# Nanobody substitutions against a Mytilus C1q domain-containing protein

A phenylalanine flanked by methionine and tyrosine marked the binding site on this target, a C1q domain-containing protein from the mussel Mytilus. The site lay mostly on strands and was rich in nonpolar side chains. Nothing was measured in a lab: all structures and rankings came from computational prediction.

Target sequence: MSQLHTHMILKYDTVELNHGNGYNKNSGMFTAPVTGLYMFFVTNNADDYTTISFKVVKNNVVKNQGISDAISTGARLSVTLATPVPLVSGDTVSVLISYLRAKHAYGLTSDHIHDECSFSGYKIN

Starting nanobody (VHH): QVQLQESGGGLVQAGGSLRLSCAASAALSGLVGYGWYRQAPGKERAAAAAAGSGGYAYAADSVKGRFTISRDNAKNTVYLQMNSLKPEDTAVYYCAAFFSRRGLSLYWGQGTQVTVSS

The predicted pose of the binder on its target:
């Protein structure tokens, strides 16, 4: 089983933000409209027989990482990773694939993610 | 729906320690993120510490190394351990928690006073 993608920026179709419109669905980048502490919630769904490892990145610095590992199961696995990230206006946040293993290339068509995956960002203060 | 109740505040000498507790009225199985915020007189509420998943926790520069955030799922409680307290830590401390139900909901406690005397 070969890795299909590494360091690819995930682009989410399902996005929920409580403040502003900082997420660009074409680039997969959130840009903070105002300085503050944000809580990001990243949900990734691994199809059956699939592993997705991913990282939450601020300005090229890894802040958190997670894995949805369904490689040995005939059922999907959904994981939500929550990350508090202090941001200055103009800072960017993205989600990178660090590892993807699949018996079949399910759920990822090019650089878009569709299978009940989501990106949420909440400015707390 | 979810109620958060802080306790453990009070008056403490500089250099001392306190542990704040935040009891939730609901099981922490739905808790997806939480934090402790503080408001000093005449200032905006600001984050002191926050935690998500994956073992990552945030602490403001002013409290790094002194404050530790944690949770106890069996007791439906989150904590803030505050060590080496300074007068500038004097504030009302609020617990905040994100619960996932039909989407994310943010809940706040009513606050507990911490006063650090010199």
């Amino acid at each position: 089983m070969s890795q299909l993608h590494t360091h690819m920026i995930l682009k989410y179709d399902t996005v929920e933000l409580n403040h502003g419109n900082g997420y660009n669905k074409n680039s997969g980048m959130f840009t903070a409209p105002v300085t503050g502490l944000y809580m990001f919630f990243v949900t990734n769904n691994a199809d059956d027989y699939t592993t997705i490892s991913f990282k939450v990145v601020k300005n090229n610095v890894v802040k958190n990482q997670g894995i949805s590992d369904a490689i040995s199961t005939g059922a999907r696995l959904s994981v939500t990773l929550a990350t508090p990230v202090p941001l200055v206006s103009g800072d960017t946040v993205s989600v990178l694939i660090s590892y993807l293993r699949a018996k079949h290339a399910y759920g990822l068509t090019s650089d878009h993610i569709h299978d009940e995956c989501s990106f949420s960002g909440y400015k707390i203060n | 729906q979810v109620q958060l109740q802080e306790s453990g505040g009070g008056l403490v000498q500089a250099g001392g320690s306190l542990r704040l507790s935040c009891a939730a009225s609901a099981a922490l199985s739905g808790l997806v993120g939480y934090g402790w915020y503080r408001q000093a007189p005449g200032k905006e509420r600001a984050a002191a510490a926050a935690a998500g998943s994956g073992g990552y926790a945030y602490a403001a520069d002013s409290v790094k190394g002194r404050f530790t955030i944690s949770r106890d799922n069996a007791k439906n409680t989150v904590y803030l351990q505050m060590n080496s307290l300074k007068p500038e830590d004097t504030a009302v401390y609020y617990c905040a928690a994100f619960f996932s139900r039909r989407g994310l909901s943010l809940y706040w406690g009513q606050g507990t006073q911490v006063t650090v005397s010199s």

Numbering runs sequentially along each chain and follows no antibody scheme. At the start, the binder's CDR1 and CDR3 met that phenylalanine, target F41. CDR2 lay along target K63, N64 and the stretch from A82 to P86, while framework residues covered target L37 and I124. Each trial began from the best design so far and was ranked against it.

## Trial 1: V32L

Binder V32, in CDR1, rested against target F41. With leucine in its place the design ranked higher, and the substitution was carried forward. L32 kept F41 and also reached target T80, probably because its extra carbon extended the nonpolar contact.

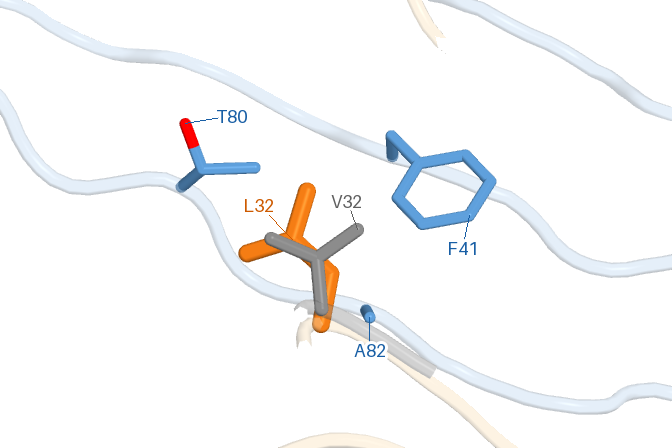
V32L near target F41, T80 and A82, with the old side chain gray, the new one orange and target residues blue. Throughout, dashed lines are the polar contacts of just the one model drawn; a bond that most other predictions lack is treated as absent in the text.

## Trial 2: S100F

Binder S100, in CDR3, had no consistent contact with the target. Changing it to phenylalanine left the rank about level, and the substitution was not kept. F100 found no steady partner either, so its ring apparently had nothing to bury against.

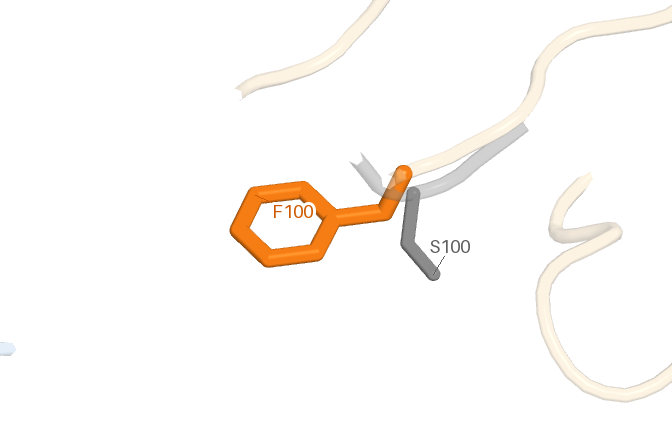
S100F, with no target residue close enough to be drawn.

## Trial 3: Y58G

This substitution removed the ring of binder Y58, in CDR2, which lay against target L37, P84 and P86. The variant ranked far lower and was dropped. No reliable pose was predicted. Aromatic rings sit well on prolines, and this design probably depended on that support.

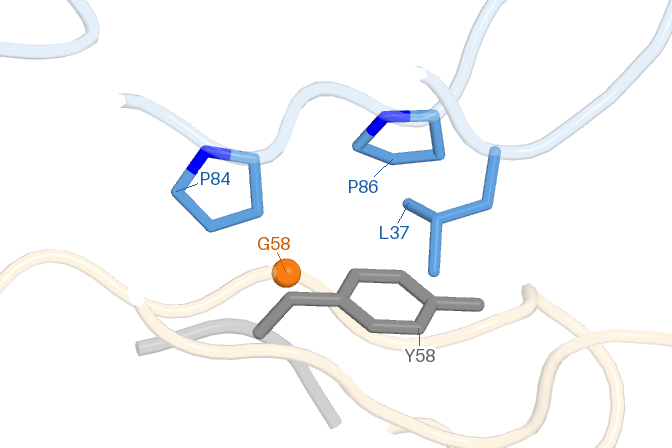
Y58G beside target L37, P84 and P86.

## Trial 4: S53E

Binder S53, in CDR2, hydrogen-bonded through its backbone to target N64 and the backbone of target A82, and its hydroxyl also bonded to the A82 backbone. Glutamate here ranked far lower, so serine stayed. The complex could not be modelled with confidence. A longer, charged side chain probably could not fit where the two backbones ran so close.

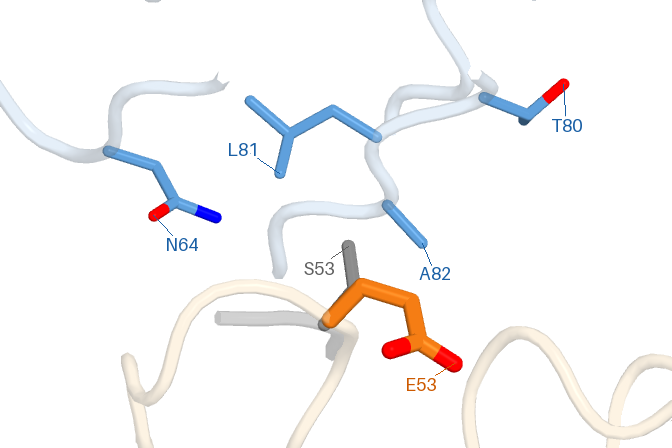
S53E among target N64, T80, L81 and A82.

## Trial 5: S100F and L104W

Two CDR3 residues changed: S100, which lacked a steady contact, and L104, which touched target F41. The pair ranked higher, and both entered the best design so far.

W104 lay against target F41 and Y122, while F100 still had no regular partner. Elsewhere, binder Y37 gained contact with target L37 and binder L106 with target I124, but binder L32 lost F41. Since S100F alone had made no difference, the tryptophan was the likelier cause, its broad ring suiting the two target aromatics.

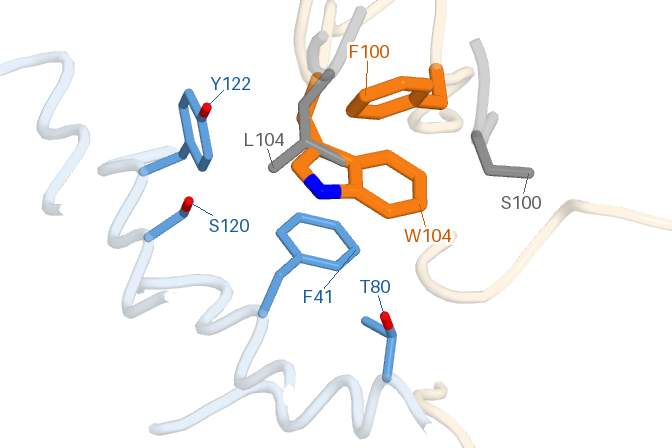
L104W and S100F, with target F41, T80, S120 and Y122.

## Trial 6: L32P and W104L

Binder L32, then touching target T80, became proline, and binder W104, on target F41 and Y122, returned to leucine. The result ranked lower and was discarded.

P32 touched F41, and L104 still reached both aromatics. Binder Y37 gained a hydrogen bond to the target I124 backbone but lost target L37 and N125, and binder A47 also lost L37. The smaller side chain at 104 may have covered the aromatics less well, though this trial could not separate the two substitutions.

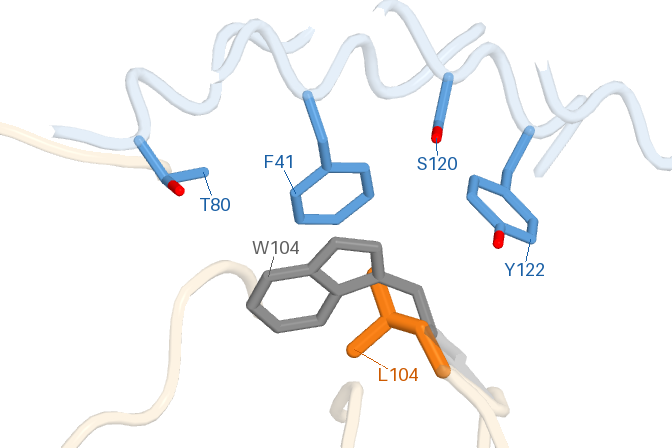
W104L near target F41, T80, S120 and Y122.

## Trial 7: S53M

Methionine replaced binder S53, the hydrogen-bond partner of target N64 and A82. The rank fell far lower, and serine was retained. Again no dependable pose emerged. Methionine is uncharged, which suggested that bulk or the missing hydroxyl mattered more than glutamate's charge had.

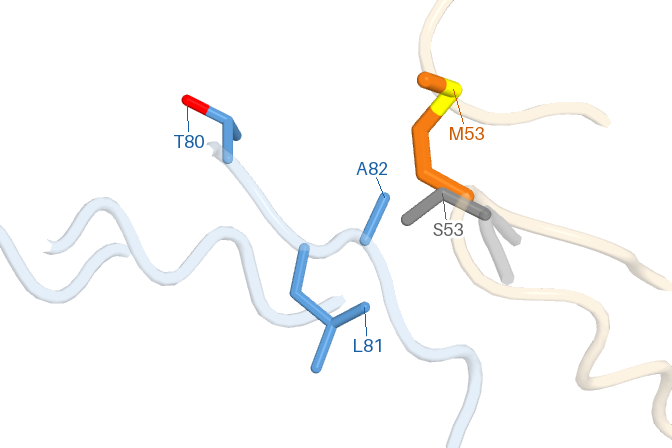
S53M beside target T80, L81 and A82.

## Trial 8: G52M and S53Y

Binder G52 only grazed target A82 and P84, while its neighbor S53 bonded to target N64 and A82. With methionine and tyrosine at these positions the design ranked far lower, and neither was kept. Its placement on the target was uncertain. A third large residue at 53 fitted the idea of limited room, so G52M could not be judged separately.

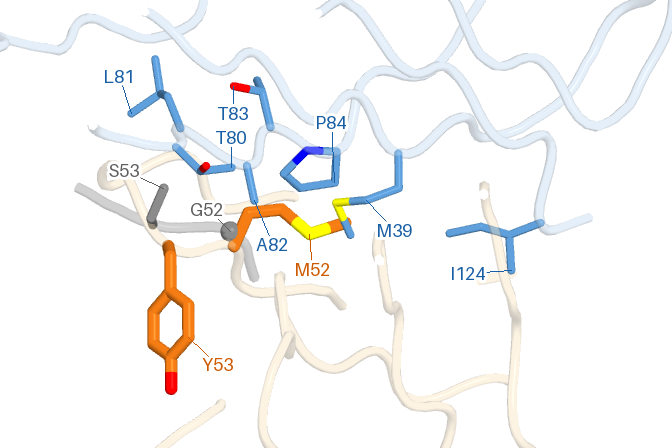
S53Y and G52M laid onto the earlier design's pose, with target M39, T80 to P84 and I124.

## Trial 9: Y56S

Binder Y56, in CDR2, spread across target K63, N64, T83 and P84. Shrinking it to serine ranked higher and gave a new best design so far. S56 touched only N64, so the contacts alone did not explain the gain. The ring may have crowded this partly polar edge and kept CDR2 from settling.

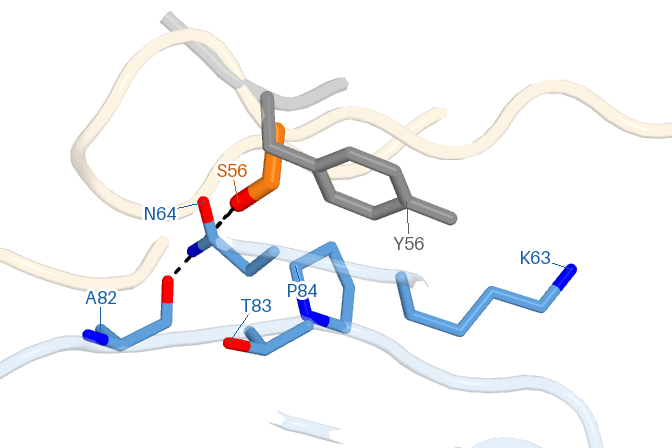
Y56S with target K63, N64, A82, T83 and P84.

## Trial 10: A57T

Binder A57, in CDR2, made only a glancing contact with target P84. Threonine ranked about the same and was not adopted. It too merely brushed P84, suggesting that this side chain contributed little.

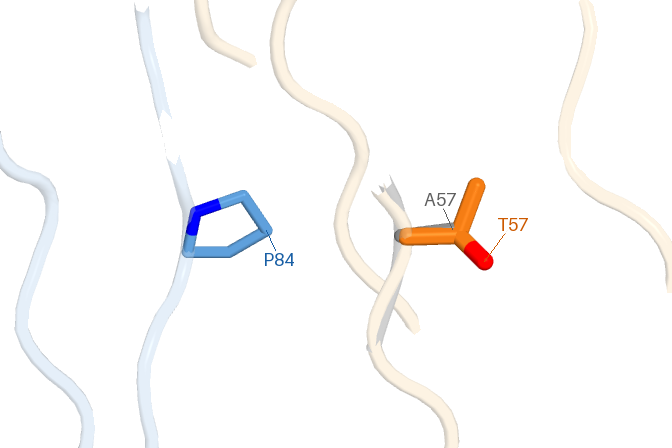
A57T next to target P84.

## Trial 11: A57T and Y58G

Threonine again replaced binder A57, at the fringe of target P84, and glycine replaced binder Y58, which covered target L37, P84 and P86. The rank was essentially unchanged, and the pair was set aside.

T57 and G58 only skimmed their former partners. In the binder framework, A46 gained target N125, and A47 traded target L37 for contact and a backbone hydrogen bond with I124. Binder S56 lost target N64, and binder F98 lost F41. Unlike in trial 3, losing Y58 was tolerated. The new framework contacts may have compensated, but A57T and the substitutions kept since then could each have played a part.

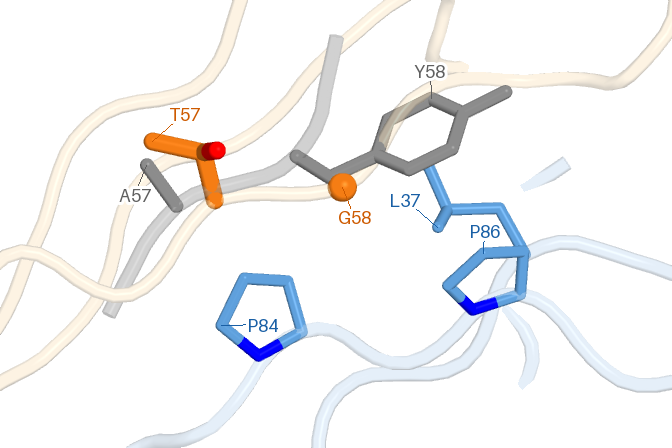
Y58G and A57T with target L37, P84 and P86.

## Trial 12: L32P and A51I

Binder L32, on target T80, became proline, and binder A51, a CDR2 residue in faint contact with target M39 and P84, became isoleucine. The variant ranked level with the best design so far and was not kept.

P32 had no steady contact, and I51 stayed marginal. Binder Y37 exchanged side-chain contact with target I124 for a hydrogen bond to its backbone. Binder A47 left target L37 for contact and a hydrogen bond with N125, and binder F98 lost Y122. Gains and losses may have cancelled. Tolerance of proline here pointed to W104L as the likelier cost in trial 6.

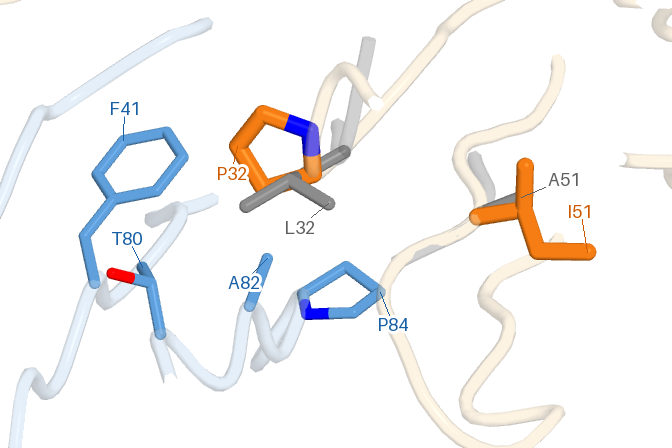
L32P and A51I with target F41, T80, A82 and P84.

## Trial 13: S56D

Aspartate replaced binder S56, which touched target N64. This ranked far lower and was rejected. The pose shifted, leaving D56 without a steady contact. Binder S53 lost its bond to target N64, and binder A47 and A50 lost target L37 and P84, respectively. Despite target K63 nearby, the carboxylate was probably hard to accommodate without a partner to replace its surrounding water.

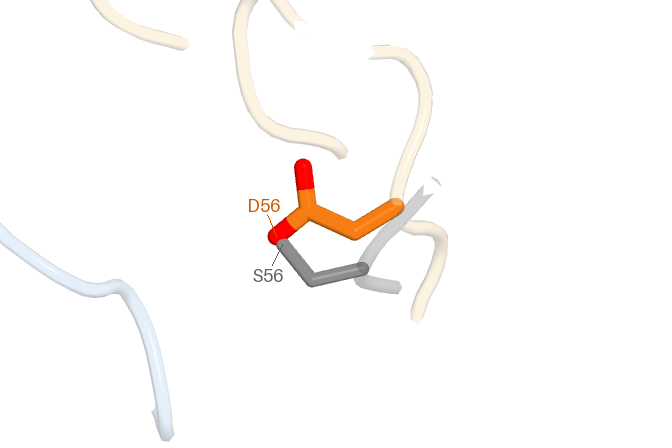
S56D, with the old binder laid onto the new pose and no target residue close enough to be drawn.

## Trial 14: G33T

Binder G33, in CDR1, lay just within reach of target M39, F41 and A82. Threonine ranked lower, so glycine remained. T33 pressed against M39 and F41, and binder L106 gained target Y122. However, binder A47, A50 and W104 lost target L37, P84 and Y122, respectively. The added side chain may have acted as a wedge.

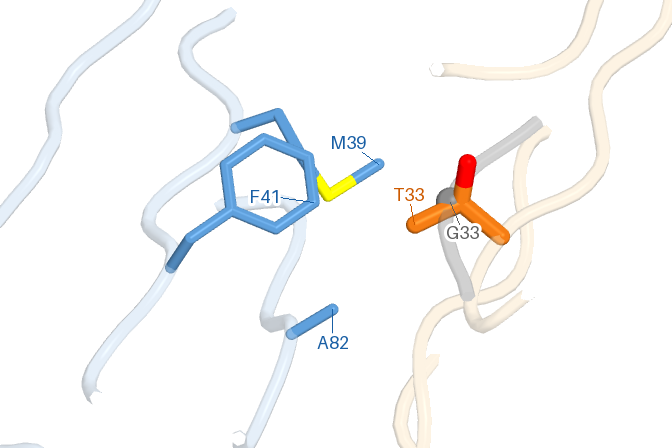
G33T facing target M39, F41 and A82.

## Trial 15: S56A

This substitution removed the hydroxyl from binder S56, next to target N64. The rank held about steady, and serine stayed. A56 touched target N64 and T83. Small size and lack of charge thus seemed to matter more than the hydroxyl.

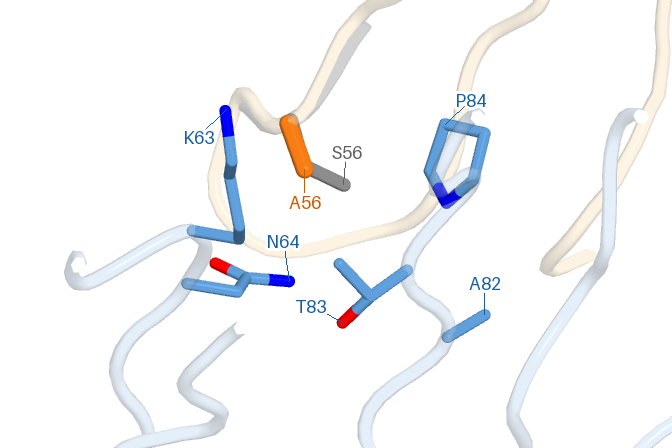
S56A with target K63, N64, A82, T83 and P84.

## The resulting design

The best design overall came from trial 9 and carried V32L, Y56S, S100F and L104W. It ranked far higher than the start and had a confidently predicted interface.

Final sequence: QVQLQESGGGLVQAGGSLRLSCAASAALSGLLGYGWYRQAPGKERAAAAAAGSGGSAYAADSVKGRFTISRDNAKNTVYLQMNSLKPEDTAVYYCAAFFFRRGWSLYWGQGTQVTVSS

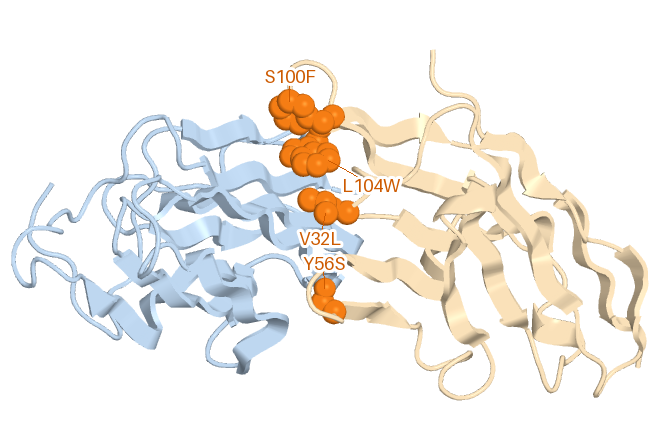
The final complex, with the target pale blue, the binder pale orange and the side chains that differ from the start as orange spheres.

## What this target wants from a binder

The predictions favored large nonpolar side chains over target M39, F41, Y122 and I124. Binder F98 spanned all four, tryptophan suited position 104, and Y37, L106 and W108 covered I124. Leucine beat valine at binder position 32, although proline was tolerated in one pairing. Binder Y58 on target L37, P84 and P86 was the safer choice, though one variant managed without it.

Along target N64 and A82, the predictions favored small residues: serine at binder position 53 for its hydrogen bonds, and serine or alanine at 56. They argued against larger residues at 53, tyrosine or aspartate at 56, and threonine in place of G33. The substitutions tried alone at binder positions 57 and 100 offered no predicted benefit.